# Substitutions in an antibody Fv against a 4Fe-4S dicluster protein

The starting design is an antibody Fv modelled against a 4Fe-4S dicluster domain-containing protein from Comamonadaceae. Its heavy chain (HC) lies against the target's C-terminal cysteine-containing region, while its light chain (LC) covers the following strand and parts of the N-terminal segment.

Target: MPDHLSKRTAVLPVIARNLCTGCGWCVAACPDHLLVLEVDGQRRKAAELPRPELCPGCGKCLPVCNFRAIRLVKRSAQVPAGGP

Starting design: VH: QVQLQQSGAEVKKPGSSVKVSCKASGGSSNSPYISWVRQAPGQGLEWMGGIFITRGAPNYAQKFQGRVTITADESTSTAYMELSSLRSEDTAVYYCAQEDDSFEALDYWGKGTLVTVSS VL: SYVLTQPPSASGTPGQRVAISCSGSNSNIGVLFVHWYQQLPGAAPKLLIYSDNSRASGVPDRFSGSNSGTSASLAISRLQSEDEADYYCAALDLGSYGWVFGGGTKVTVL

The predicted pose of the binder on its target:
Amino acid sequence: MPDHLSKRTAVLPVIARNLCTGCGWCVAACPDHLLVLEVDGQRRKAAELPRPELCPGCGKCLPVCNFRAIRLVKRSAQVPAGGP
Amino acid sequence: QVQLQQSGAEVKKPGSSVKVSCKASGGSSNSPYISWVRQAPGQGLEWMGGIFITRGAPNYAQKFQGRVTITADESTSTAYMELSSLRSEDTAVYYCAQEDDSFEALDYWGKGTLVTVSS
Amino acid sequence: SYVLTQPPSASGTPGQRVAISCSGSNSNIGVLFVHWYQQLPGAAPKLLIYSDNSRASGVPDRFSGSNSGTSASLAISRLQSEDEADYYCAALDLGSYGWVFGGGTKVTVL
Repeated sequence: MPDHLSKRTAVLPVIARNLCTGCGWCVAACPDHLLVLEVDGQRRKAAELPRPELCPGCGKCLPVCNFRAIRLVKRSAQVPAGGP
Repeated sequence: QVQLQQSGAEVKKPGSSVKVSCKASGGSSNSPYISWVRQAPGQGLEWMGGIFITRGAPNYAQKFQGRVTITADESTSTAYMELSSLRSEDTAVYYCAQEDDSFEALDYWGKGTLVTVSS
Repeated sequence: SYVLTQPPSASGTPGQRVAISCSGSNSNIGVLFVHWYQQLPGAAPKLLIYSDNSRASGVPDRFSGSNSGTSASLAISRLQSEDEADYYCAALDLGSYGWVFGGGTKVTVL
């Protein structure tokens, strides 16, 4: 059953910190302002999605990432049984 | 319709290098991503890496890190894959494939380039 | 070895249904979409099923995809002689941040 629009709403972005350069294009591209730049303990700046429950899964952050650091992951796979 | 035109077959000696080209045309994407996938005789498919034609650093599969160099020339819409220190087990058909628009799949494939490494 | 596990072969007679399994993990099939490719003898792979269960343009409806947990399946109903080919499952993988493939399944039409 081809339903490409419904599959987009069933996903969220996950950022690979080791590929992310901290350029901020995905932060600028997010219409709901849900992505932020955070610095880890090794002073590496990378994008993060701190409130994944608010993300609509629109995918607008993917095409702006030159380093392919962002993957769309299925939401059902991200919700552990018995989690918060 | 995306078309991927690859360079012709090559015969190489062990220890040498090979550089395969892949020219992309006919697509509507502003920034095509070209992946390289190889297939040794009688074997399956193996992803090597990829690159945006217009931007970004290449991505490499860990197995090939250090031996593969992937580059692109935006003015000709052409991606290149160079594999160095060739061994007989590098004999394979080398495919390029394009992800487009939604990054859903490897939608479009070249016809492949046979690289034969013989002593 | 291949990250995704497929049976090496499957067979059927014309009109039968053949199913091909693809076993992965929570770093690929369990969290990301599965795609299926058909490779006819001497040809490049061709996209058959994308995003778990969507048919590529021109693919007949006797090809279908499904998945559960970390496994996926390609089914070919009303098997025909032209379906004799190798079939590969594929997914992106969070561990390697690249594509992973199954080893392929040779379908023979008896």

All structures and effects come from computation, not experiment. Numbering is sequential along each chain, and residues without an HC or LC label belong to the target. Each round is compared with the parent, the best design so far.

## Round 1: HC S102D, LC L32W, LC Y97T

HC Ser102 makes a backbone hydrogen bond to Arg8, LC Leu32 rests on Val73, and LC Tyr97 contacts Ala16, Leu19 and Arg71. Replacing all three is predicted to weaken binding. No reliable pose emerges, leaving the cause unresolved.

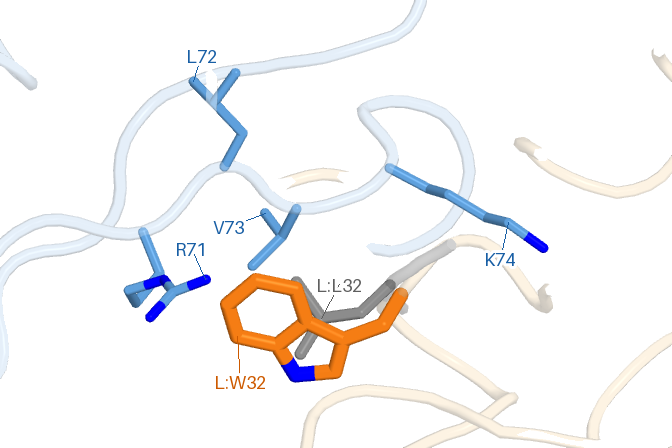
LC L32W near target Arg71 to Lys74, with the old side chain gray, the new one orange and target residues blue. Only one of the repeated predictions is pictured each time, with dashes for its possible hydrogen bonds; the description keeps to bonds found in a majority of the models.

## Round 2: HC R55F, HC G56L, LC G30T

HC Arg55 hydrogen-bonds to Asn66 and the Pro63 backbone. HC Gly56 has no stable contact, and LC Gly30 grazes Ala77. Computed binding goes down. HC Phe55 lies against Asn66 and Phe67 but cannot donate those hydrogen bonds, a possible cost. The pose also shifts, loosening LC contacts with Lys7 and Val73.

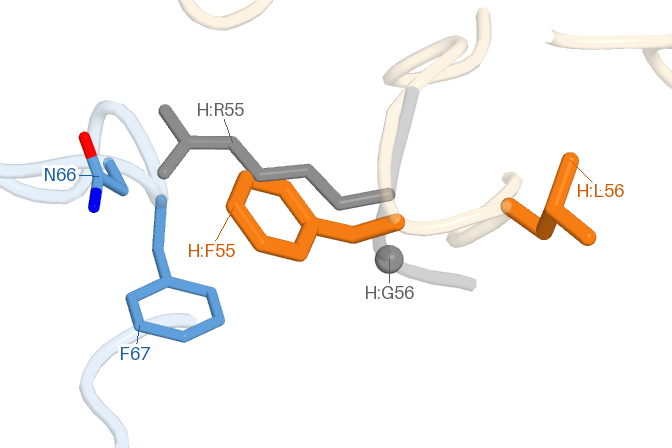
HC R55F and G56L near Asn66 and Phe67, with the old binder overlaid on the new pose.

## Round 3: HC E99S, LC V31R, LC L94V

HC Glu99 forms a salt bridge with Arg68, LC Val31 contacts Lys74 and Ala77, and LC Leu94 covers Arg71 and Val73. These substitutions are expected to hurt badly. The pose is uncertain, but losing an acid and shortening a hydrophobic side chain could both contribute.

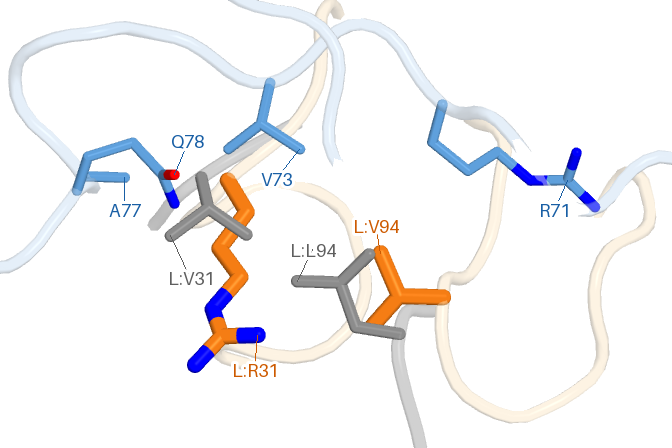
LC V31R and L94V near Arg71, Val73, Ala77 and Gln78.

## Round 4: HC F52A, LC L94A

HC Phe52 sits against Asn66 and Arg68, and LC Leu94 against Arg71 and Val73. With alanine at both positions, computed binding drops sharply. Without a dependable pose, neither substitution can be singled out.

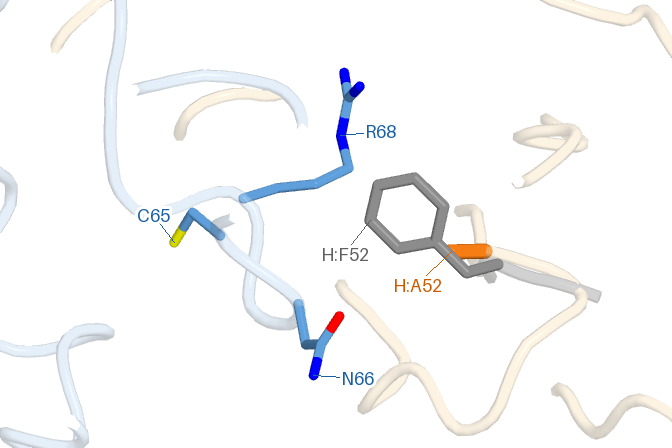
HC F52A near Cys65, Asn66 and Arg68, with the variant overlaid on the earlier pose.

## Round 5: HC R55K, HC S102G

HC Arg55 hydrogen-bonds to Pro63 and Asn66, and HC Ser102 to Arg8. Predicted binding is essentially unchanged, and the parent stays. HC Lys55, another long donor, preserves the arginine's bonds. HC Gly102 only brushes Arg8, suggesting that this bond matters little.

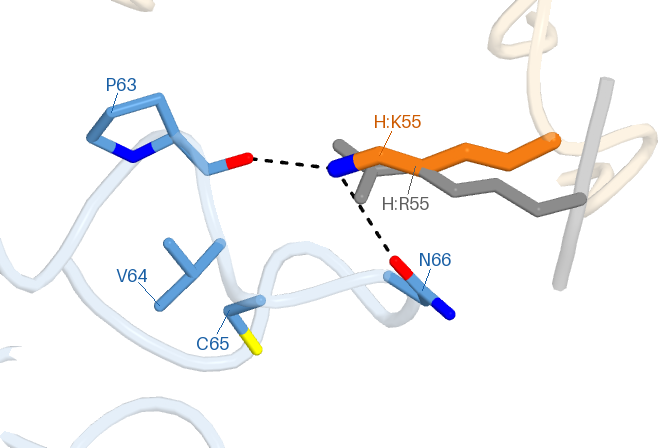
HC R55K beside Pro63 to Asn66.

## Round 6: HC D101L, LC V31R

HC Asp101 has no steady partner, while LC Val31 pairs with the Lys74 backbone and touches Ala77. The substitutions are predicted to strengthen binding, and both are carried forward. HC Leu101 meets Pro63, and LC Arg31 keeps the old contacts while adding Val73. HC Glu104 gains Leu62 and a salt bridge with Arg71. Added nonpolar contact and charge pairing plausibly explain the gain, and LC V31R alone probably did not cause the round 3 loss.

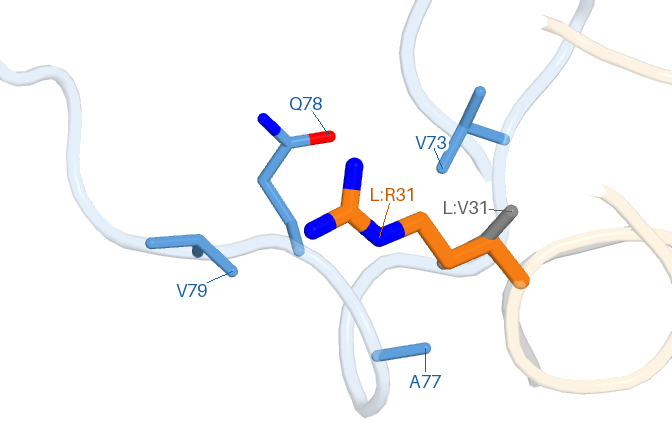
LC V31R near Val73, Ala77, Gln78 and Val79.

## Round 7: LC D52F, LC L94I

LC Asp52 forms a salt bridge with Lys74, and LC Leu94 lies on Arg71 and Val73. A large fall in computed binding follows, with no trustworthy pose. Phenylalanine cannot pair with lysine's charge as aspartate does, and isoleucine's different branching may fit poorly.

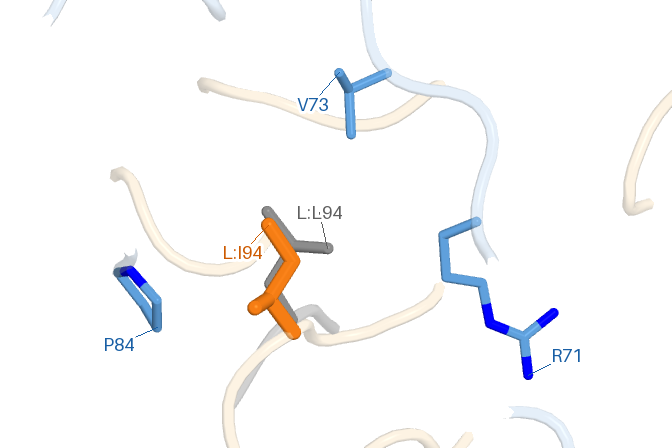
LC L94I near Arg71, Val73 and Pro84.

## Round 8: LC S51T

In this parent, LC Ser51 only skims Lys7. Threonine leaves predicted binding about level and is not kept. It hydrogen-bonds to and rests against Lys7, and HC Glu104 gains a salt bridge with Arg68, so extra contacts need not bring a net benefit.

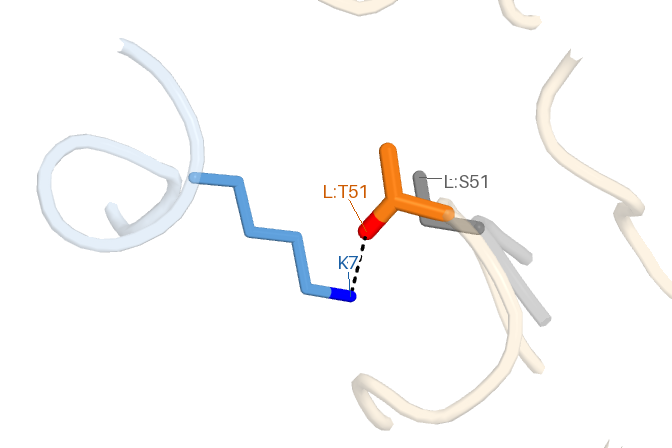
LC S51T beside Lys7.

## Round 9: HC Y33R, HC L101I

HC Tyr33 lies against Arg68, and HC Leu101 against Pro63. The pair is predicted to weaken binding substantially. HC Ile101 touches both Leu62 and Pro63, but HC Arg33 puts a positive charge beside Arg68. Repulsion is the likely problem, and the HC Glu104 salt bridge with Arg71 also disappears.

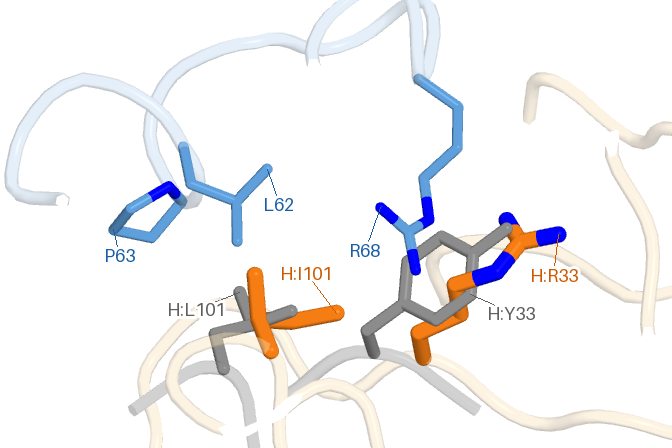
HC L101I and Y33R near Leu62, Pro63 and Arg68.

## Round 10: HC F52G

HC Phe52 contacts Asn66 and Arg68. With glycine there, computed binding goes up, giving a new parent. HC Gly52 hardly reaches Asn66, but the HC Thr54 backbone now hydrogen-bonds to it. HC Asn59 trades Phe67 and Arg68 for Leu19, and HC Glu99 gains a salt bridge with Arg71. Removing the ring may let the loop settle differently. This casts suspicion on LC L94A in round 4, although alanine and glycine need not behave alike.

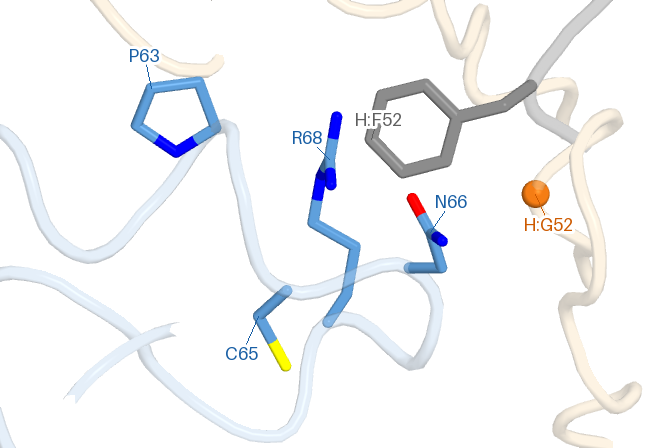
HC F52G near Pro63, Cys65, Asn66 and Arg68.

## Round 11: HC S102G, LC R31K, LC D52G

HC Ser102 now lacks a stable contact, LC Arg31 pairs with the Lys74 backbone, and LC Asp52 with its charge. This combination is expected to hurt considerably. LC Lys31 retains the backbone bond and HC Gly102 gains one to Arg8. However, LC Gly52 loses the salt bridge, the most plausible cause, and HC Thr54 releases Asn66.

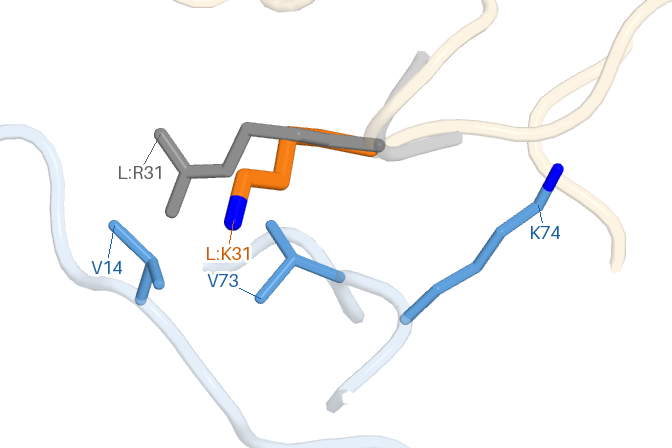
LC R31K near Val14, Val73 and Lys74.

## Round 12: HC T54I, LC Y50D

HC Thr54 binds Asn66 through its backbone, and the framework residue LC Tyr50 rests on Pro2. Computed binding declines. HC Ile54 keeps the backbone bond, LC Asp50 turns to hydrogen-bond with His4, and HC Glu104 leaves Leu72. Losing the aromatic ring may matter, but with several contacts gained elsewhere the explanation is unclear.

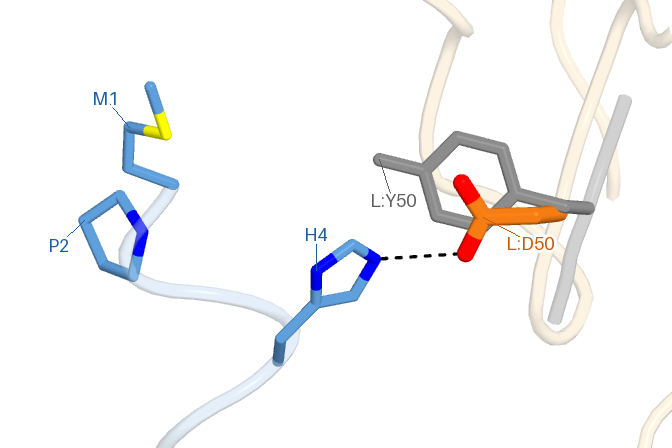
LC Y50D near Met1, Pro2 and His4.

## Round 13: HC S31R, LC L32M, LC Y97F

HC Ser31 hydrogen-bonds to Asn66, LC Leu32 touches Val73, and LC Tyr97 contacts Ala16, Leu19 and Arg71. Together the substitutions are expected to help, and all enter the parent. HC Arg31 keeps the bond and adds Trp25 and Val64, while LC Met32 stays on Val73. LC Phe97 extends its contacts to Val14, Ile15, Ala69 and Ile70. Without a hydroxyl, the ring may sit better in this largely nonpolar patch, though its effect is not isolated.

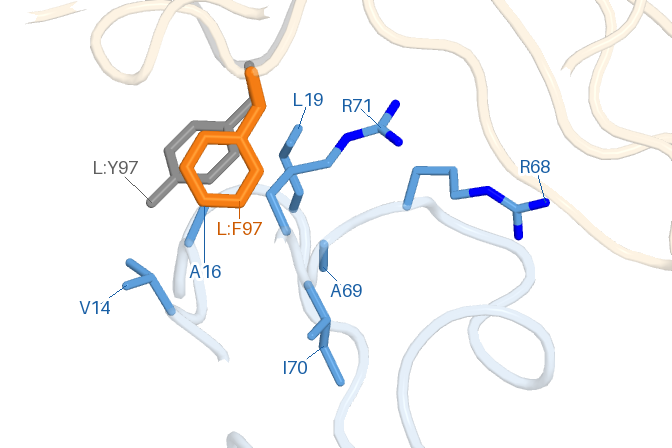
LC Y97F among Val14, Ala16, Leu19 and Arg68 to Arg71.

## Round 14: HC G52D, HC F103G, LC Y50R

HC Gly52 grazes Asn66. HC Phe103 and LC Tyr50 both cover Met1 and hydrogen-bond to His4 and Pro2, respectively. Computed binding falls steeply. The pose moves, HC Asp52 and LC Arg50 find no lasting partner, and HC Gly103 only skims Arg68 and Arg71. Stripping both rings from the N-terminus may contribute, as may the loss of contacts that followed HC F52G.

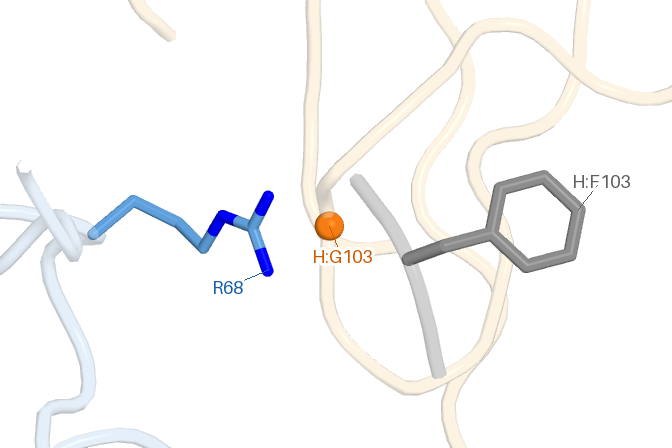
HC F103G near Arg68, with the old binder overlaid on the new pose.

## Round 15: HC R31S, HC S102P

HC Arg31 contacts Trp25, Val64 and Asn66, while HC Ser102 brushes His4. The predicted effect is negligible, so the parent remains. HC Ser31 keeps only the Asn66 hydrogen bond, HC Pro102 grazes Leu62 and Leu72, and HC Leu101 gains Leu62. The arginine's reach is either dispensable or compensated.

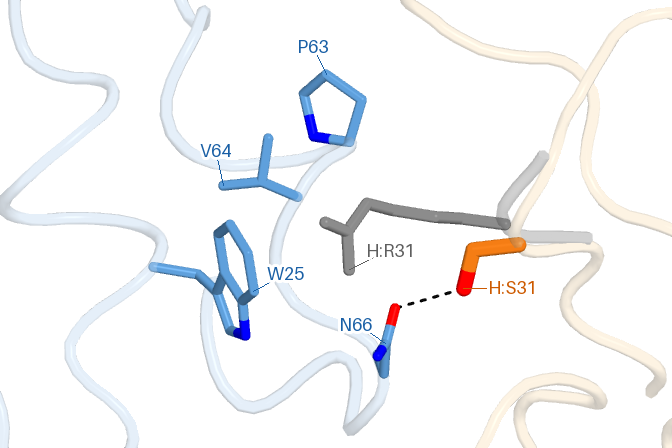
HC R31S near Trp25, Pro63, Val64 and Asn66.

## Round 16: HC N30L, HC R31S, HC D107Q

HC Asn30 and HC Asp107 make no steady contact, and HC Arg31 spans Trp25, Val64 and Asn66. Computed binding holds about constant, and nothing is adopted. HC Leu30 and HC Gln107 remain unengaged, while HC Ser31 hydrogen-bonds to Asn66 and Arg68. Serine's repeated adequacy suggests that the round 13 gain came mainly from the LC.

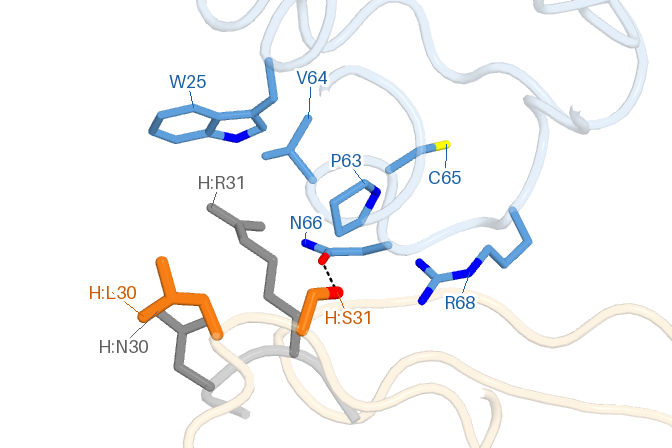
HC R31S and N30L near Trp25, Pro63 to Asn66, and Arg68.

## Round 17: HC Y33R, LC D52W

HC Tyr33 rests on Arg68, and LC Asp52 pairs with Lys74. Replacing them is predicted to weaken binding greatly. No reliable pose is found, but charge repulsion and a lost salt bridge would fit rounds 7, 9 and 11.

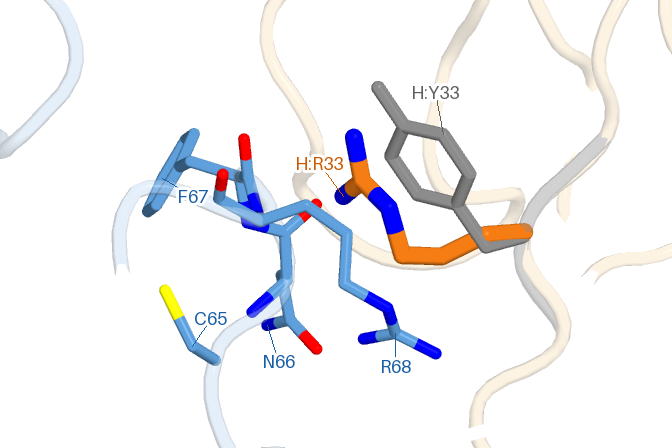
HC Y33R near Cys65 to Arg68, with the variant overlaid on the earlier pose.

## The final design and the target's preferences

The best design comes from round 13 and carries HC S31R, F52G and D101L with LC V31R, L32M and Y97F. Its predicted binding is far stronger than the start's, and its interface is modelled with moderate confidence.

Final design: VH: QVQLQQSGAEVKKPGSSVKVSCKASGGSSNRPYISWVRQAPGQGLEWMGGIGITRGAPNYAQKFQGRVTITADESTSTAYMELSSLRSEDTAVYYCAQEDLSFEALDYWGKGTLVTVSS VL: SYVLTQPPSASGTPGQRVAISCSGSNSNIGRMFVHWYQQLPGAAPKLLIYSDNSRASGVPDRFSGSNSGTSASLAISRLQSEDEADYYCAALDLGSFGWVFGGGTKVTVL

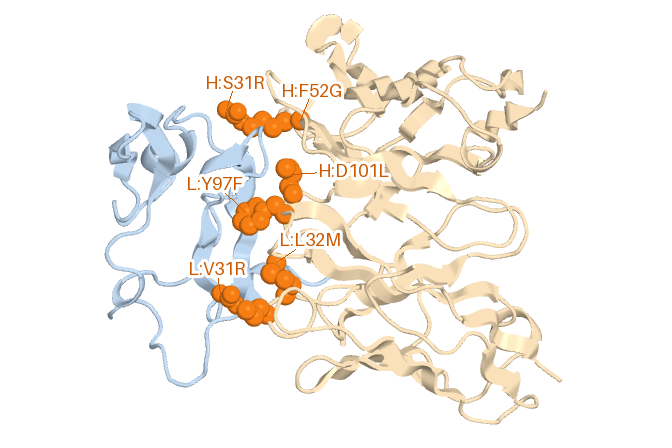
The final complex, with the target pale blue, the binder pale orange and side chains that differ from the start as orange spheres.

The predictions favor acids facing the target's basic residues: HC Glu99 at Arg68 and Arg71, HC Glu104 at Arg71, and LC Asp52 at Lys74. They favor nonpolar cover from LC Phe97 around Ala16 and Leu19, LC Met32 and LC Leu94 on Val73, and aromatic HC Phe103 and LC Tyr50 at the N-terminus. Glycine suits HC position 52, apparently letting the HC Thr54 backbone reach Asn66. HC position 31 accepts serine or arginine as a partner for Asn66, and HC position 102 appears tolerant.

The predictions disfavor arginine in place of HC Tyr33 beside Arg68, removal of the LC Asp52 charge, and replacement of LC Leu94, even by isoleucine or valine. Each warning rests on combined substitutions, so the individual costs remain inferred.